Target, a GNAT family acetyltransferase from Actinomycetota (possibly one domain of it): MGRVRLRDVVTEADRRSVAHLRRGPGQEKYLNSMEDIFEEAVEDARAMPRMWAVHDDDSGKLVGFTMISDNIPQPMDDDLVGPYFLWKLLIDEGSQRRGYGTATLDAVIAYVRTRPNAEVLFTSCSDGPGSPRGFYLGYGFTDTGRVMWGENVLAYDLTAQHPSSD

Starting minibinder: MTNKEYIRKLIKKYLPNLSDEEVEEIFELAWKLFEEARKRMSPRDAMFYVKRVIRRLAGVPLTPEEQKKAIRQVIKDYKKYSKLTNLFKR

The predicted pose of the binder on its target:
């Protein structure tokens, strides 16, 4: 099981260092490329975006990218879910199937637990082929029954000492 | 709240001076854009893409007819796999 370290993506040089990451065969042609992700973060500052490059802790190899909403102030805009929301979890095509997705969630959750009023980490997903729903549920997220943007909102409870299984 | 109701809410929020008829005309085009975006991205990402288009229209002094024309052009460019941001950065 790979362990990971998160590196802040803040500067233009940071953004260039992760721009080549790919989501899988043919996904580079989608509008939501790394460049699109960076533009989303700049344009929606109310979402308090926090971006990280994901590195293998032993080798230092860049293996992914992740982005959250980090402590959205109250009152929160009604089109956001927070104050902590997982927006992106991308494991580079060449690094997949080595446990890096789970390790990235471990690292993100460890970070969010240090944050103010950290009671829940939210995310969302659609149903259907290729959906990350099974990954999140297997990790320990639960379905809230809430629908936002046509997606099911999932929640990970940060207030209990959950086992790391599932 | 349905995705259609959400898009109508966005239009009314960011383009508050439209008549009810103009809101529905913009909505039909925004919905078409959402459906095209959904072919390549998640519902969440597609919805935030539509939101960006609406917000950018609000930032430019356009008539409702010019707004509709702009969305039609975004849809046309999107079908050719053009980036949304290239349309508005110029």
């Amino acid at each position: 099981m790979g362990r990971v370290r998160l590196r802040d993506v803040v500067t233009e040089a940071d953004r260039r260092s992760v721009a080549h990451l790919r989501r899988g065969p043919g996904q580079e042609k989608y509008l939501n490329s790394m460049e699109d992700i960076f533009e989303e973060a700049v344009e929606d500052a109310r979402a308090m975006p926090r971006m990280w490059a994901v590195h293998d802790d032993d080798s230092g190899k860049l293996v992914g990218f992740t982005m959250i909403s980090d402590n959205i102030p109250q009152p929160m805009d009604d089109d956001l879910v927070g104050p902590y929301f997982l927006w992106k979890l991308l494991i580079d095509e060449g690094s997949q199937r080595r446990g890096y997705g789970t390790a990235t969630l471990d690292a993100v959750i460890a970070y969010v637990r240090t944050r103010p009023n950290a009671e829940v980490l939210f995310t969302s997903c659609s149903d259907g082929p290729g959906s990350p729903r099974g990954f999140y549920l297997g990790y320990g997220f639960t379905d809230t029954g809430r629908v936002m943007w046509g997606e099911n909102v999932l929640a990970y409870d940060l207030t209990a000492q959950h086992p790391s299984s599932d | 709240m349905t995705n259609k109701e959400y898009i109508r809410k966005l239009i009314k929020k960011y383009l508050p001076n439209l008549s009810d008829e103009e809101v529905e005309e913009i909505f039909e085009l925004a919905w078409k854009l959402f459906e095209e975006a959904r072919k390549r991205m998640s519902p969440r990402d597609a919805m935030f893409y539509v939101k960006r288009v609406i917000r950018r229209l609000a930032g430019v002094p356009l008539t409702p007819e010019e707004q509709k024309k702009a969305i039609r052009q975004v849809i046309k460019d999107y079908k050719k796999y053009s980036k949304l941001t290239n349309l508005f950065k110029r």

All structures and outcomes here were computed predictions, not measurements.

## Design 1: positions 14 and 34

When introduced into the binder, Y to L at position 14 and F to W at position 34 improved predicted binding. In helix 1, Y14 had grazed target R46, whereas L14 made no lasting contact. Position 34, in helix 2, had no stable target contact with either side chain. The binder shifted, and its R44 stopped resting against target F85. These contacts did not explain the gain. This design became the template, the basis for subsequent replacements.

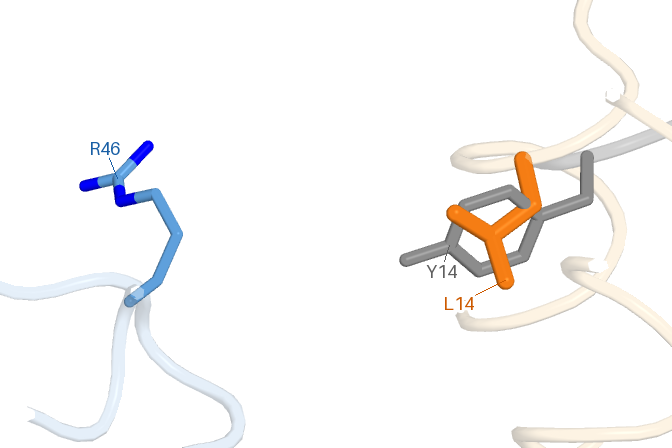
Y to L at position 14 near target R46, with the old side chain gray, the new one orange and target residues blue. Each close-up shows one of several predicted models, with close polar atoms joined by dashes; some don't hold up in repeat predictions, and the text doesn't count them.

## Design 2: position 41

With M to E at position 41, predicted affinity held about level. This loop residue only skimmed target E28 and K29, and glutamate added a light touch on N32, suggesting a peripheral position. Elsewhere, binder R56 gained a salt bridge to target E39. The template was unchanged.

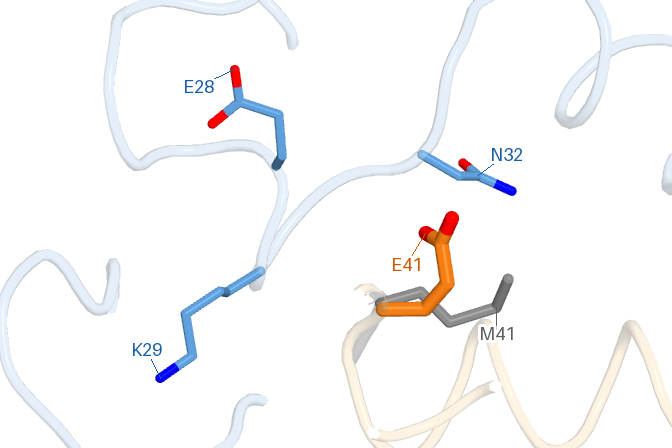
M to E at position 41, with target E28, K29 and N32.

## Design 3: position 3

N to E at position 3 was predicted to leave the binder less able to bind. In helix 1, N3 had hydrogen-bonded to the backbone of target G150, while glutamate merely lay against that residue. Losing this bond probably mattered: an asparagine side chain can donate a hydrogen bond, and a charged glutamate cannot. N3 was kept.

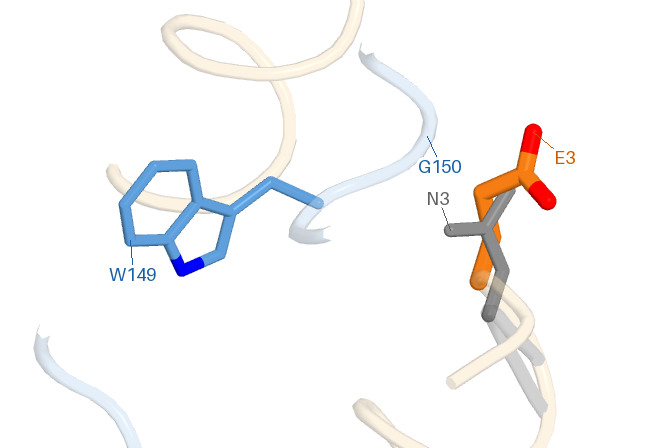
N to E at position 3, with target W149 and G150.

## Design 4: position 6

The variant with Y to T at position 6 was expected to bind far less tightly than the template. Y6 had extended from helix 1 to press against target D79 and W149. Threonine held neither contact, probably because it was too short, and its branched shape also suits helices less well. Y6 stayed.

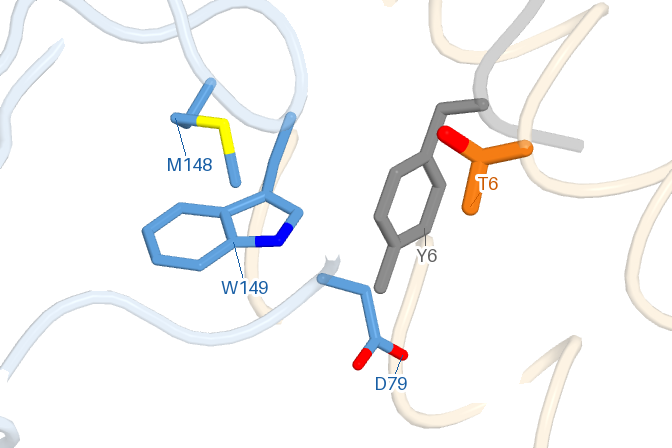
Y to T at position 6, with target D79, M148 and W149.

## Design 5: positions 44 and 45

As a variant of the template, R to S at position 44 with D to Y at position 45 was a much weaker predicted binder. In helix 3, R44 had lain against target W87, W149 and E151, with hydrogen bonds to S124 and the W87 backbone and a salt bridge to E151. Binder D45 had paired with target K88 and hydrogen-bonded to the backbone of target N32.

The variant could not be placed reliably on the target. Serine lacks arginine's reach and charge, and tyrosine is bulky and neutral, so either could have disrupted this network. Both were dropped.

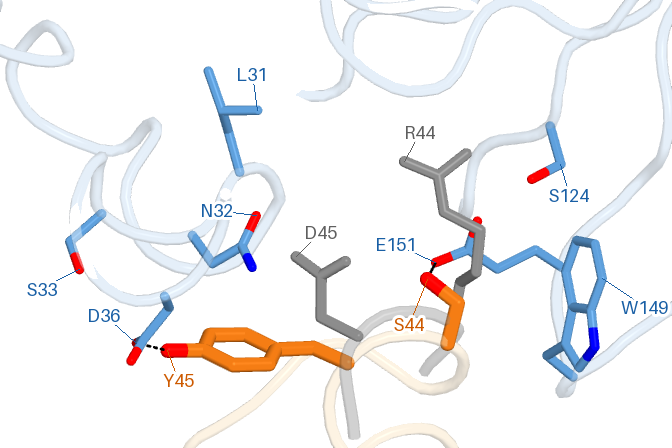
R to S at position 44 and D to Y at position 45, with target residues including N32, S124, W149 and E151.

## Design 6: positions 13, 37 and 42

The model indicated that K to R at position 13, A to I at position 37 and S to P at position 42 together weakened the interface. In helix 1, R13 kept lysine's salt bridge to target D79, lost the one to D77 and approached the positive R46. Position 37, in helix 2, made no persistent contact before or after.

Binder loop residue S42 had hydrogen-bonded to target E151 and, backbone to backbone, to K29. Proline, which has neither a hydroxyl nor a backbone NH, only leaned on target K29 and Y30. The template stood.

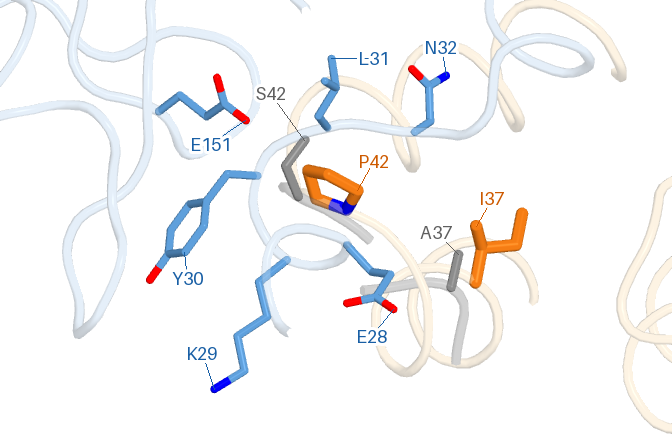
S to P at position 42 and A to I at position 37, with target residues including K29, Y30 and E151.

## Design 7: position 13

Introduced alone, K to R at position 13 improved predicted binding. Arginine again kept the salt bridge to target D79 and lost that to D77, but here it also packed against target R46. Flat guanidinium groups can stack despite their like charges, especially with acidic residues nearby, which may have helped. Binder R56 also gained a salt bridge to target E39, while binder R44 lost its bridge to target E151.

This became the template. By inference, the setback in design 6 came from I37, P42 or both.

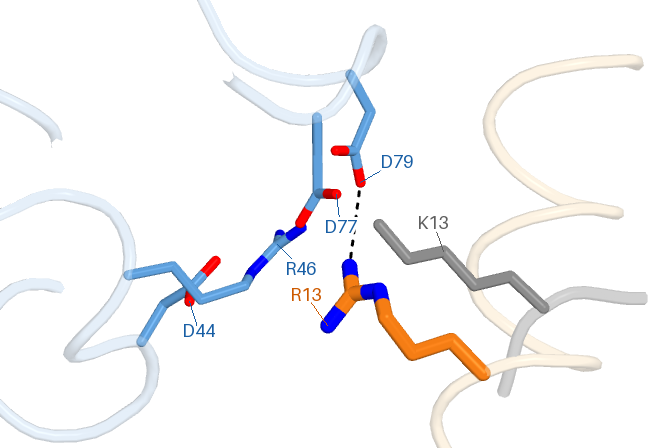
K to R at position 13, with target D44, R46, D77 and D79.

## Design 8: positions 10, 42 and 55

When L to I at position 10, S to A at position 42 and R to N at position 55 went into the binder, predicted affinity rose. In helix 1, I10 picked up a faint contact with target D79. S42 only brushed target E151 in this template, as did alanine. In helix 3, N55 gave up arginine's packing on target E43 and its hydrogen bond to that residue's backbone.

Elsewhere, binder K9 settled against target D79, and binder R13 gained a salt bridge to target D77. Helix 1 may thus have fitted this acidic loop better, though no single replacement could be credited. All three entered the template.

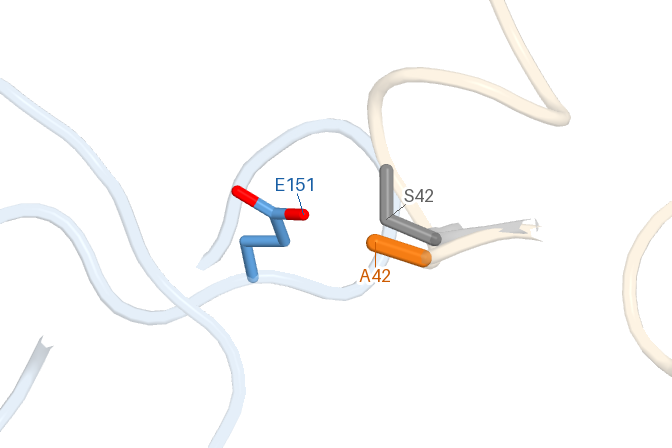
S to A at position 42, with target E151.

## Design 9: positions 43, 51 and 90

P to Q at position 43, K to R at position 51 and R to L at position 90 were predicted to leave the binder less able to bind. At the start of helix 3, P43 had nestled against target S126, G150 and E151. Glutamine retained only G150, adding a hydrogen bond to its backbone. Binder R51 preserved lysine's salt bridge to target D44, and terminal position 90 never engaged the target steadily. Lost proline packing was a plausible cause, but was not tested alone. None was kept.

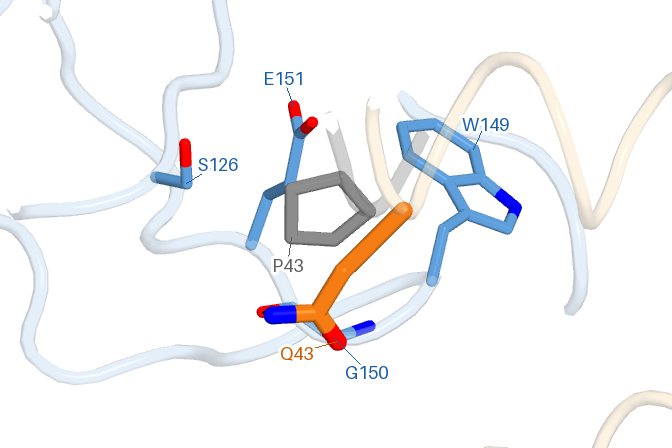
P to Q at position 43, with target S126, W149, G150 and E151.

## Design 10: positions 40 and 48

The variant with R to N at position 40 and F to A at position 48 was expected to bind about as well as the template. In helix 2, N40 lost arginine's marginal contacts with target K29 and Y30. In helix 3, A48 still met target E40 but no longer reached W87 or W149, and binder D45 stopped packing against target N32. The contacts did not explain why removing an aromatic ring cost so little. The template was retained.

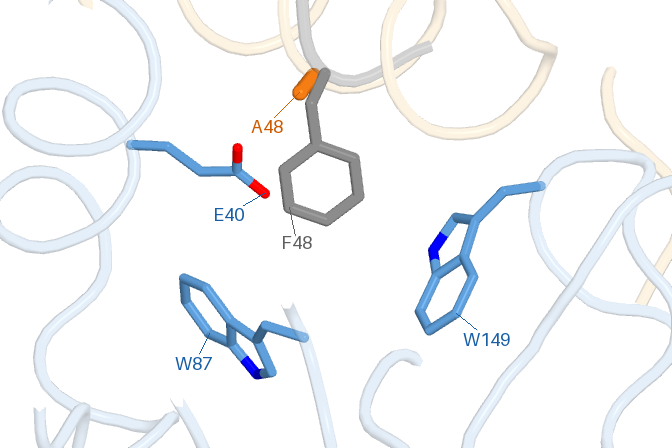
F to A at position 48, with target E40, W87 and W149.

## Design 11: positions 13, 48 and 52

Relative to the template, R to W at position 13, F to L at position 48 and R to E at position 52 gave a far weaker predicted binder. No reliable bound arrangement emerged. In helix 3, R52 had formed salt bridges with target D36, E39 and E40, a patch likely to repel glutamate. Tryptophan also could not reproduce the charge pairing of binder R13 with target D77 and D79. Position 48 seemed a less likely cause, given design 10. All were discarded.

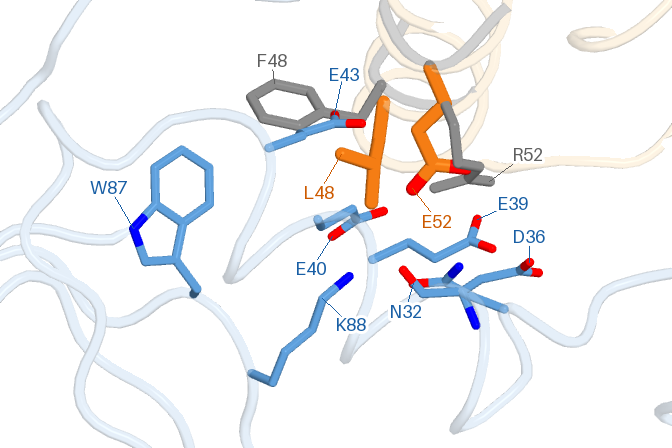
R to E at position 52 and F to L at position 48, overlaid on the template's pose, with target residues including D36, E39, E40 and W87.

## Design 12: positions 9 and 45

In the model, K to E at position 9 and D to E at position 45 weakened the interface. In helix 1, K9 had rested on target D78 and D79, forming a salt bridge with D78. Glutamate lost these contacts, consistent with charge repulsion. Binder E45 kept aspartate's charge but lost the salt bridge to target K88, suggesting that length mattered too. Neither was adopted.

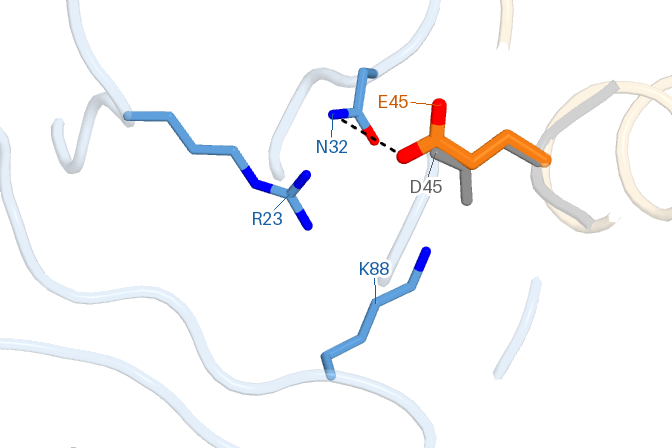
D to E at position 45, with target R23, N32 and K88.

## Design 13: positions 6 and 52

Introduced together, Y to K at position 6 and R to K at position 52 severely impaired predicted binding, leaving the binder's placement uncertain. Lysine may have been a poor substitute for the Y6 ring against target M148 and W149. At position 52 it conserved charge but lacked the broad guanidinium group that had spanned target D36, E39 and E40. The effects could not be separated, and the template stayed.

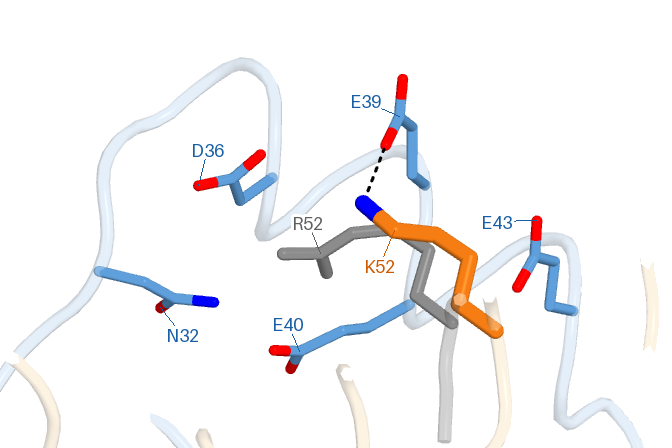
R to K at position 52, with target N32, D36, E39, E40 and E43.

## Design 14: positions 13, 56 and 90

With R to L at position 13, R to L at position 56 and R to Q at position 90, predicted affinity fell. L13 lost the salt bridges to target D77 and D79, and L56, in helix 3, lost the bridge to target E39. Position 90 remained unengaged. Removing positive charges opposite acidic residues probably accounted for the decline. None was carried forward.

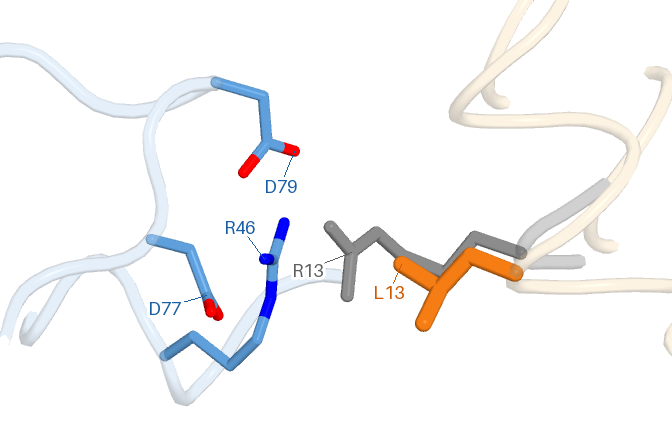
R to L at position 13, with target R46, D77 and D79.

## Design 15: position 6

Y to L at position 6 was predicted to leave the binder about as able to bind. Leucine preserved the packing against target D79, M148 and W149, suggesting that a sufficiently large hydrophobic side chain could serve without a ring. Binder M1 lost its contacts with target D78, D79 and V147, while binder N3, I10 and R44 gained packing against target W149, D79 and F85, respectively. The template kept Y6.

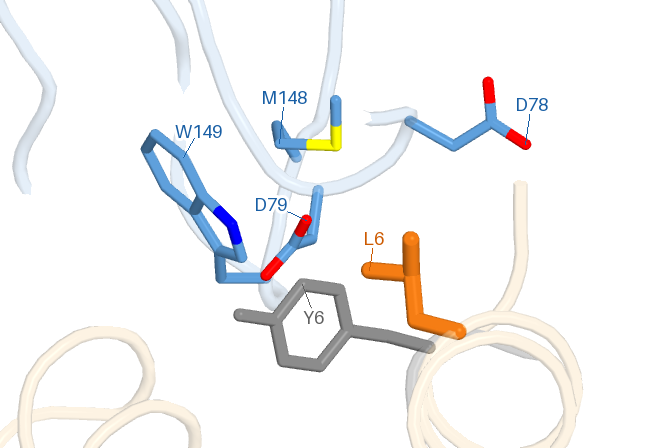
Y to L at position 6, with target D78, D79, M148 and W149.

## Overall result

Design 8 was the best, with a confidently predicted interface that ranked far above the starting one. It carried the new residues I10, R13, L14, W34, A42 and N55.

Final sequence: MTNKEYIRKIIKRLLPNLSDEEVEEIFELAWKLWEEARKRMAPRDAMFYVKRVINRLAGVPLTPEEQKKAIRQVIKDYKKYSKLTNLFKR

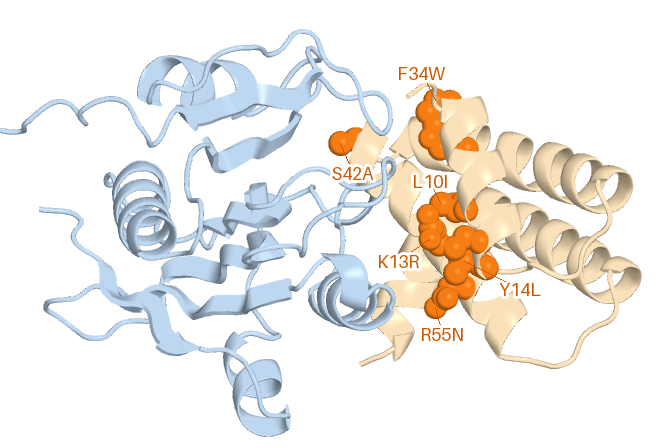
The final complex, with the target pale blue, the binder pale orange and side chains differing from the start as orange spheres.

## What the predictions favored

The modelled interface rested on binder helices 1 and 3. In helix 1, the predictions favored asparagine at position 3 for bonding to the target G150 backbone, and tyrosine or leucine at 6 against target M148 and W149. Positive residues at 9 and 13 suited the target's D77 to D79 loop, with arginine preferred over lysine at 13.

In helix 3, the evidence came from combined replacements. It favored keeping P43 against target S126, G150 and E151, R44 against target W87 and W149, and D45 paired with target K88. Arginines at 52 and 56 suited the target's acidic helix. Binder position 48 and loop position 41 appeared more tolerant.

The predictions argued against glutamate at binder position 3 and threonine at 6. Less conclusively, they disfavored proline at 42, neutral or negative replacements at 9, 13, 52 and 56, and even charge-preserving replacements at 45 and 52.